Mutating a minibinder against a winged helix-turn-helix regulator

The target is a winged helix-turn-helix transcriptional regulator from Bacillales.

Target sequence: MVTIDLDTKVKFLHGLSHKTRNQILECIKDREKTVSEIVTDMKASQSNISQHLSCLKDCGLIVGRQEGKYIYYSLRNQQVRDLLSMIDIVLADVQNDIASCKNFVQGGDC

Starting binder: MTKEEAEKVFKEMDEIADKLISLQKEGLNLEEVAKEFEEKAEEVKEILKELEENEELKEVEEKIAVDIEIIEYIIEKYREENQ

This is the structural model for those sequences.
């Protein structure tokens, strides 16, 4: 039986715990995109998107595919896609509870 | 920074990108060109932050950022394969 180190698991979950990174994952969920396409879709700065892409890649959530002078980013694999879908399924059940959570006062900490 | 200065930075990065892509295609050693880039990398990234704040230079900023992205990708992939 393989046991995942808790610190590693927490670092992985931290990689997901950012609004912009979730927007990027949603943006590339259905097809690969270049940085320029992501920047355009999100109306964001290139520098900010590039930083978050680096974080997502380091966390194992996305991969890049080189074609000429462009890199096309996509979700790493079906397991990552399935994970993101499961998060949405869970949230469909509990989203009202989370939106009403009073423990997110001052900094959003529970 | 002026548009002319920004275009010069772009041409420098574009030349490095072209060299790396050519060497990559031929399966040749990339380290000499990689070191050339790395000597300039921090300075160029600071320049990008400055250019991003200027709407008139946004197009040049995007071109430089694209080149840096592919440069770093090629170098990283090469070093992973040649550990």

Every structure and binding effect described here is a computed prediction, and nothing has been measured.

1. What happens if the binder's Glu62 goes to Tyr and Glu69 to Phe? Glu62 grazes target Gln46, while Glu69 rests against target Val35, Ile71 and Tyr73 and hydrogen-bonds to that tyrosine. Result: Predicted stability is about unchanged, so the starting binder remains the template, the best design so far. The candidate's pose is too uncertain to interpret.

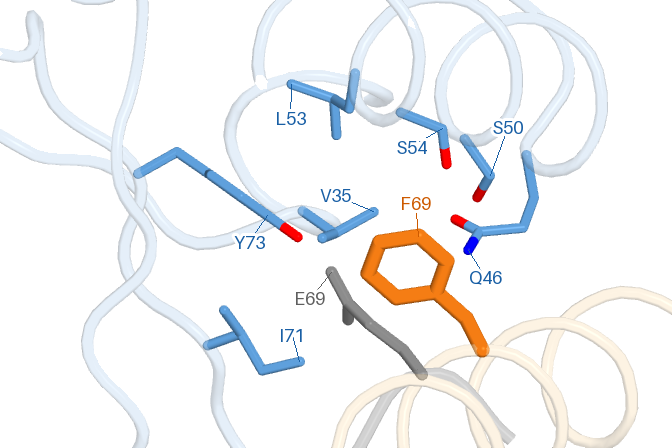
Glu69 to Phe near target Val35, Ile71 and Tyr73, with the old side chain gray, the new one orange and target residues blue. Each close-up shows one of several predicted models, with close polar atoms joined by dashes; some don't hold up in repeat predictions, and the text doesn't count them.

2. How about Ala65 to Gln with Tyr73 to Met? Ala65 touches target Gln46. The binder's Tyr73 lies against target Gly64, Gln66 and Ile71, hydrogen-bonding to the Gly64 backbone. Result: The prediction hardly moves, and the template stays. Gln65 brushes target Ser50, and Met73 still covers Gly64 and Ile71, which may offset the lost hydrogen bond.

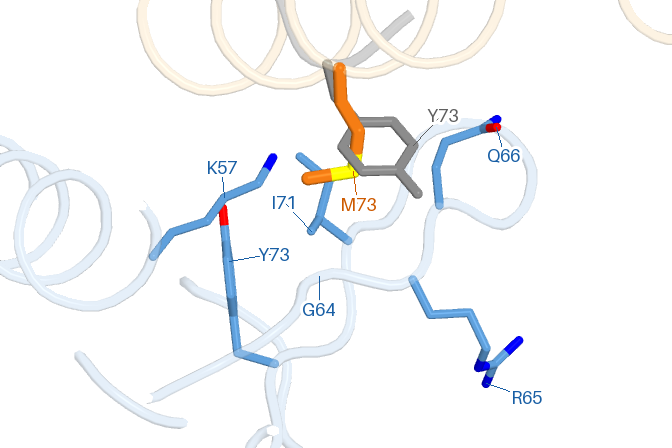
Tyr73 to Met beside target Gly64, Gln66 and Ile71.

3. What do Asp18 to Tyr and Glu52 to Tyr do? Asp18 forms a salt bridge with target Lys69, and Glu52 hydrogen-bonds to target Ser45. Result: No real change is predicted, and neither is kept. Tyr18 makes no lasting contact, while Tyr52 leans on Ser45. The binder's Asp67 now pairs with Lys69, perhaps compensating.

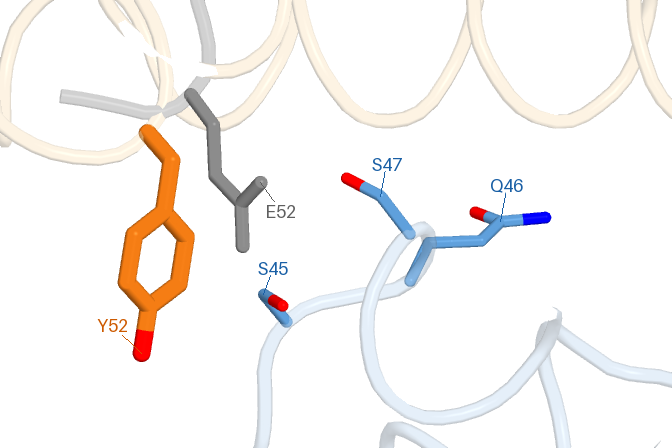
Glu52 to Tyr beside target Ser45, Gln46 and Ser47.

4. What about Ala17 to Leu? This alanine in the binder's first helix has no steady target contact. Result: The modelled complex is about as stable as before, so the template stands. Leu17 reaches target Lys69, but binder Glu52 and Glu69 lose contacts, possibly cancelling the gain.

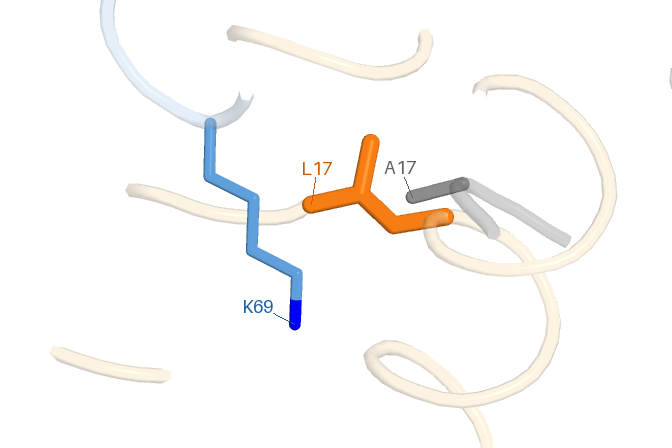
Ala17 to Leu beside target Lys69.

5. How does the binder take Asp18 to Phe with Tyr73 to His? Asp18 pairs with target Lys69, and the binder's tyrosine covers target Gly64, Gln66 and Ile71. Result: The pair is predicted to destabilize the complex and is dropped. With no reliable pose, the cause is unclear.

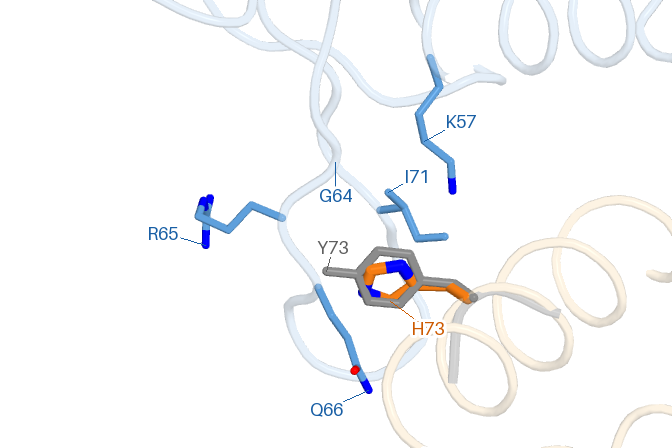
Tyr73 to His, overlaid on the template's pose, near target Gly64, Gln66 and Ile71.

6. What follows from Glu62 to Ala and Val66 to Met? Glu62 skims target Gln46, and Val66 sits against target Tyr70. Result: These mutations are predicted to stabilize the complex, and the candidate becomes the template. Each new residue keeps the same partner, so the contacts explain neither the gain nor which mutation supplies it.

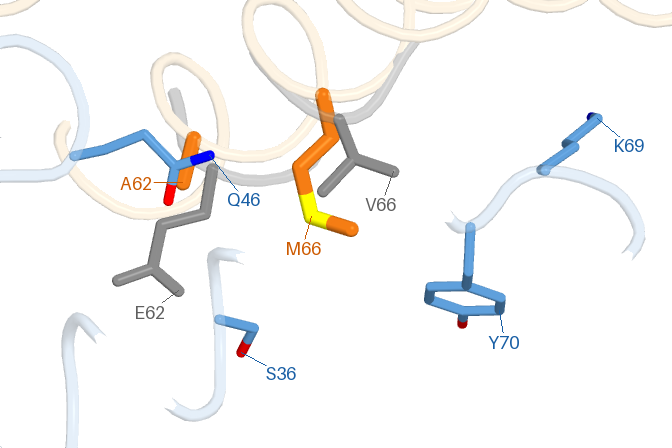
Val66 to Met and Glu62 to Ala, with target Ser36, Gln46 and Tyr70.

7. What does Ala17 to Leu do on this template? Here the alanine just reaches target Lys69. Result: It is predicted to destabilize the complex and is set aside. Leu17 presses on Lys69 and binder Glu69 gains a hydrogen bond to target Ser50, but binder Met66, Glu69 and Ile70 all lose packing. Added bulk may shift the third helix.

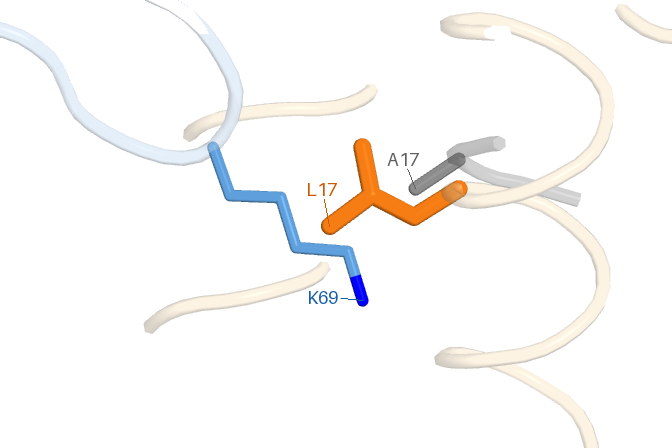
Ala17 to Leu next to target Lys69.

8. What if the binder's Glu69 becomes Leu? The glutamate contacts target Val35 and Ile71 and hydrogen-bonds to target Tyr73. Result: Leucine is predicted to destabilize the complex, so glutamate stays. Leu69 only grazes these residues, and binder Met66 leaves target Tyr70. Despite its hydrophobic neighbors, this position seems to benefit from a hydrogen-bond acceptor.

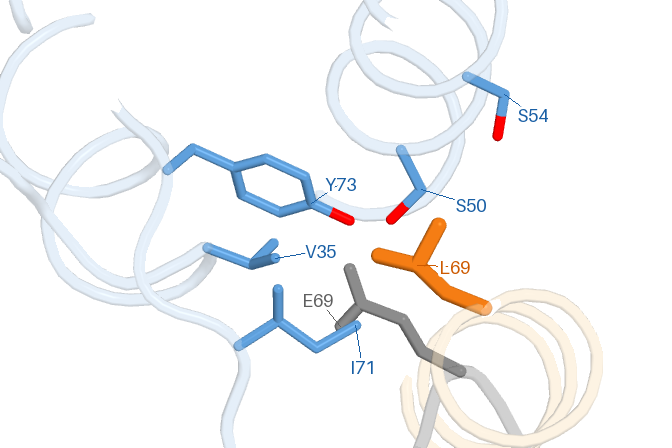
Glu69 to Leu among target Val35, Ser50, Ile71 and Tyr73.

9. What does Ala65 to Gln do alone? The alanine rests on target Gln46. Result: Predicted stability holds level, and the template is unchanged. Gln65 touches the same residue without adding a hydrogen bond, while binder Ile74 loses touch with target Gln66.

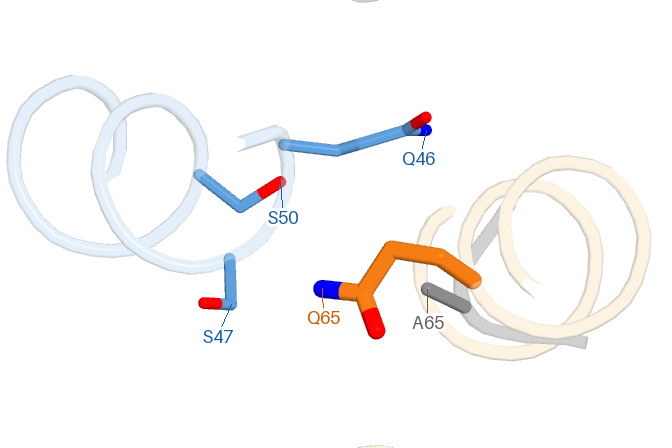
Ala65 to Gln near target Gln46 and Ser50.

10. How about Ile70 to Ser? The isoleucine lies against target Gln66, Lys69 and Ile71, around a loop between strands. Result: Serine is predicted to stabilize the complex and joins the template. It hydrogen-bonds to the Lys69 backbone, while binder Ala17 and Ile21 settle against the loop and Glu52 bonds to the backbone of target Gln46. A small polar side chain probably lets the loop approach while satisfying its exposed backbone.

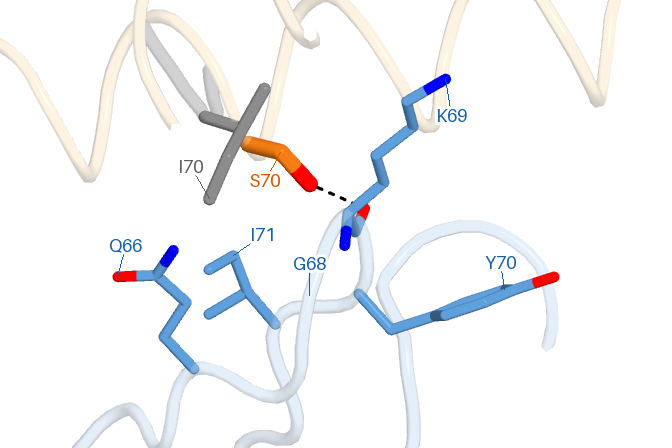
Ile70 to Ser beside target Gln66, Gly68, Lys69 and Ile71.

11. What comes of Ala17 to Val, Lys49 to Asn and Glu52 to Phe? Ala17 touches target Lys69, Lys49 has no steady partner, and Glu52 contacts target Ser45 and bonds to the Gln46 backbone. Result: The trio is predicted to destabilize the complex and is discarded. Val17 keeps Lys69, Asn49 brushes target Ser47, and Phe52 lies on target Ala44 and Ser45 without the hydrogen bond. Binder Ile21 and Ser70 also lose packing, so the cost may be shared.

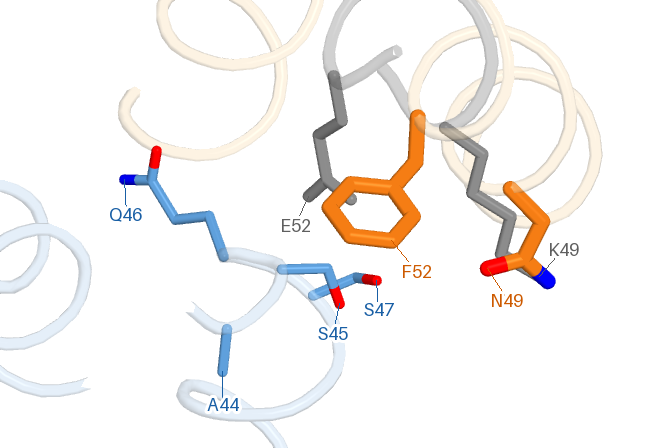
Glu52 to Phe and Lys49 to Asn along target Ala44 to Ser47.

12. What about Asp18 to Val with Glu69 to Lys? Asp18 pairs with target Lys69, while binder Glu69 now hydrogen-bonds to target Ser50 and Tyr73. Result: This candidate is predicted to destabilize the complex greatly, and the template stays. No trustworthy pose emerges, though removing a salt-bridging acid and replacing an acceptor with a positive charge could both contribute.

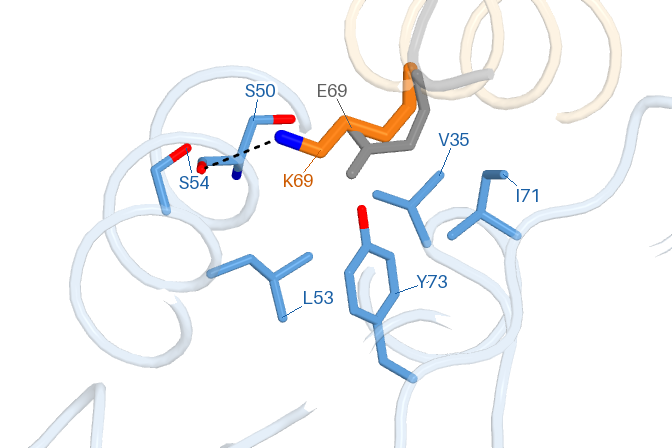
Glu69 to Lys among target Val35, Ser50 and Tyr73.

13. And if the binder's Asp18 and Glu69 both go to Pro? These are the same acids, facing target Lys69 and target Ser50 and Tyr73, respectively. Result: A large destabilization is predicted, and neither is kept. The pose is uncertain, but proline lacks the backbone hydrogen that helices rely on, so both helices may suffer.

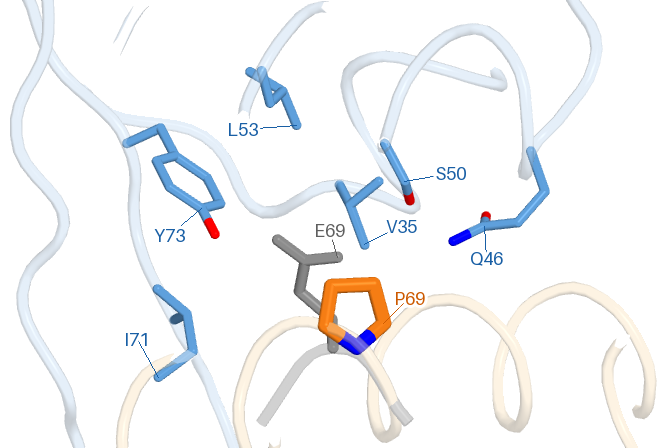
Glu69 to Pro, overlaid on the template's pose, near target Val35, Ser50 and Tyr73.

14. What happens when the binder's Ser70, Ile74 and Glu76 all become Tyr? They contact the target's Lys69 backbone, Gln66 and Lys57, respectively, the last through a salt bridge. Result: The set is predicted to destabilize the complex severely and is dropped. There is no dependable pose, but crowding is plausible, since position 70 does well with a small residue.

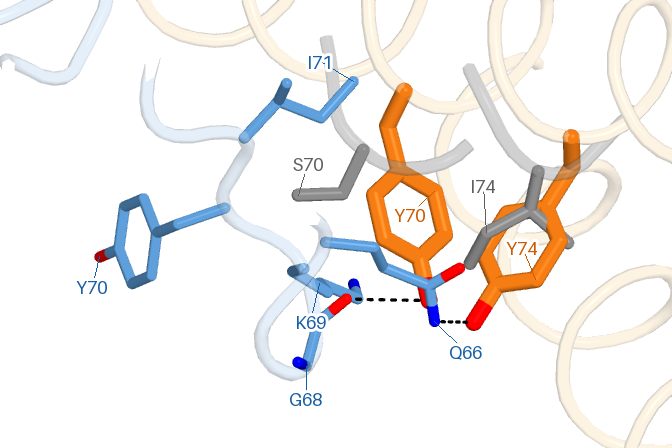
Ser70 to Tyr and Ile74 to Tyr near target Gln66, Lys69 and Ile71.

15. How do Leu48 to Phe and Ile74 to Leu fare? Leu48 has no steady target contact, and Ile74 touches target Gln66. Result: Predicted stability falls sharply, so the template stands. Phe48 reaches target Gln46 and Leu74 keeps Gln66, but binder Ser70 loses its backbone hydrogen bond and Met66 leaves target Thr34. The binder may sit differently, though neither mutation can be singled out.

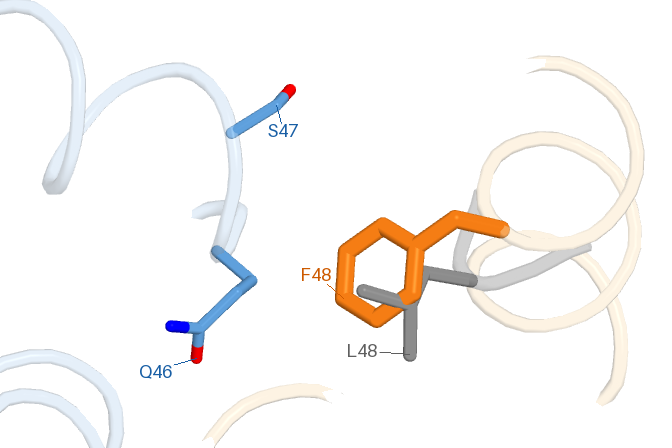
Leu48 to Phe near target Gln46 and Ser47.

16. What about Ala17 to Leu, Ala65 to Arg and Glu69 to Asp together? The alanines touch target Lys69 and Gln46, respectively, and Glu69 rests on target Val35 and bonds to target Ser50 and Tyr73. Result: The combination is predicted to stabilize the complex, and all three enter the template. Leu17 stays on Lys69, Arg65 reaches Val35, and Asp69 preserves the glutamate's bonds. A shorter acid beside a longer neighbor may fit better. Leu17 brought no gain alone on earlier templates, and the credit cannot be divided.

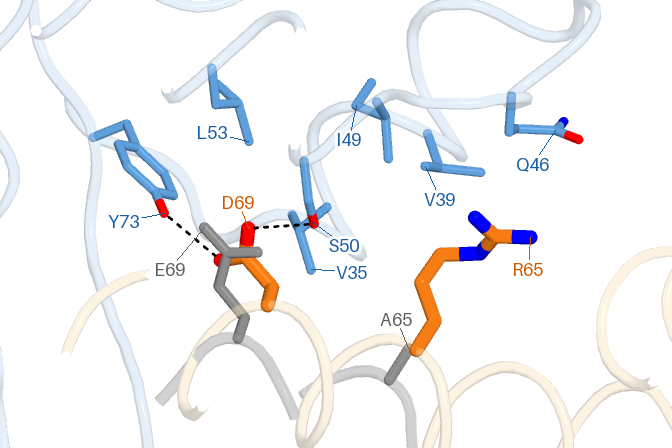
Glu69 to Asp and Ala65 to Arg near target Val35, Gln46, Ser50 and Tyr73.

17. What do Glu26 to Ala and Met66 to Asp change? Glu26 has no steady target contact, while Met66 spreads over target Thr34, Val35, Ser36 and Tyr70. Result: The pair is predicted to stabilize the complex and is carried forward. Asp66 hydrogen-bonds to the side chain and backbone of Ser36, though Asp69 loses its bond to target Ser50. Ser36 lies near the start of a helix, where free backbone amides suit a carboxylate. That is a plausible explanation, although Ala26, still without a partner, could contribute indirectly.

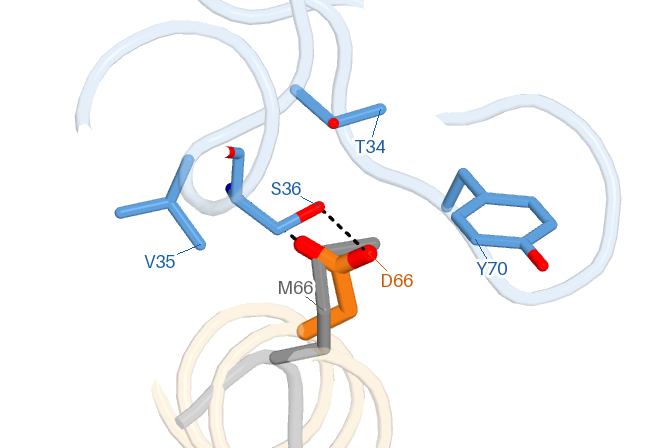
Met66 to Asp beside target Thr34, Val35, Ser36 and Tyr70.

18. What if Leu17 goes to Val and Glu52 to Asp? Leu17 lies on target Lys69, and Glu52 bonds to the backbone of target Gln46. Result: The prediction is essentially level, and the template stays. Val17 keeps its contact, while Asp52 merely brushes target Ser45, suggesting that the backbone bond is dispensable here.

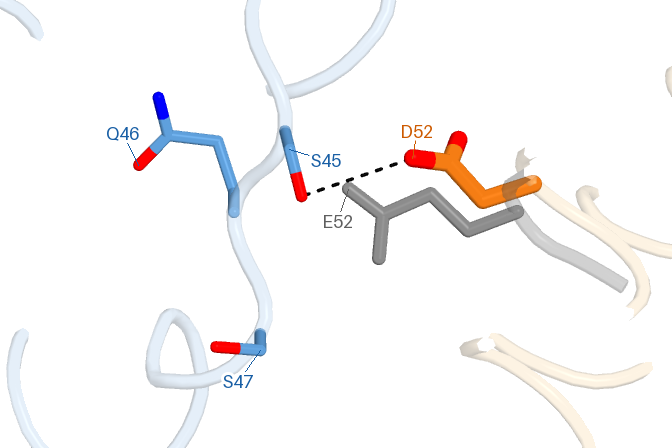
Glu52 to Asp near target Ser45 and Gln46.

19. How about Tyr73 to Met with Glu76 to Lys? The binder's tyrosine touches target Ile71 and bonds to the backbone of target Gly64. Glu76 pairs with target Lys57 but sits near the like-charged Asp58. Result: These mutations are predicted to destabilize the complex and are left out. Met73 contacts target Lys57, Ile71 and Tyr73, while Lys76 pairs with Asp58 and bonds to target Ser54. These apparently fail to repay the lost Gly64 and Lys57 bonds, though Met73 was tolerated in candidate 2.

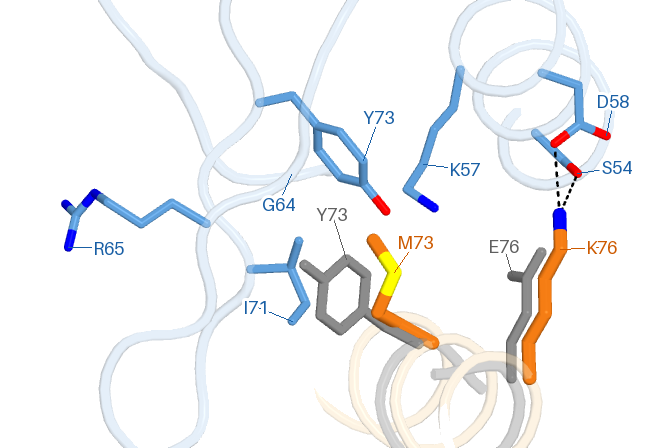
Tyr73 to Met and Glu76 to Lys near target Lys57, Asp58, Gly64 and Ile71.

The best design overall is candidate 17, predicted to form a far more stable complex than the start, with a confidently modelled interface. It carries Leu17, Ala26, Ala62, Arg65, Asp66, Asp69 and Ser70.

Final binder: MTKEEAEKVFKEMDEILDKLISLQKAGLNLEEVAKEFEEKAEEVKEILKELEENEELKEVEAKIRDDIDSIEYIIEKYREENQ

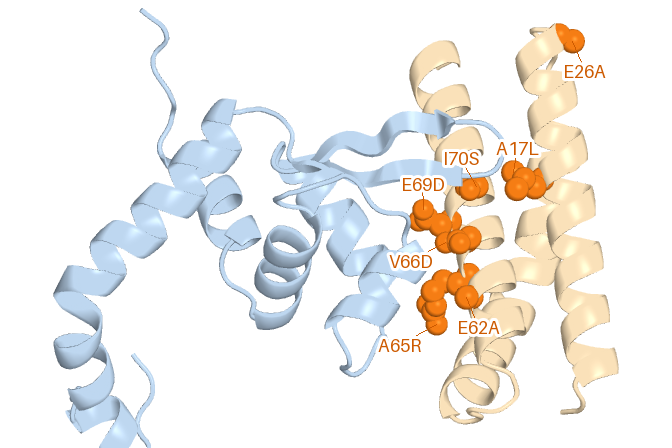
The final complex, with the target pale blue, the binder pale orange and side chains that differ from the start as orange spheres.

What does this target want? The predictions favor a third binder helix with short polar side chains at its center: Asp66 for target Ser36, an acid at 69 for target Tyr73, and Ser70 for the backbone of target Lys69. Of the adopted mutations, only Ser70 shows its benefit in isolation. Around them, Arg65 covers target Val35 and Val39 and bonds to Gln46, binder Tyr73 bonds to target Gly64, Ile74 meets target Gln66, and Glu76 pairs with target Lys57.

In the first helix, the favored design surrounds target Lys69 with the acids Asp14 and Asp18 and the hydrophobic Leu17 and Ile21, while Gln24 bonds to target Gln66. Binder position 52 appears more forgiving.

The predictions argue against leucine at binder position 69. Judging from combined mutations, they also discourage lysine there, prolines in the helices, several tyrosines at 70, 74 and 76, and Phe48 with Leu74. Extra bulk that wins a local contact often comes with lost contacts elsewhere.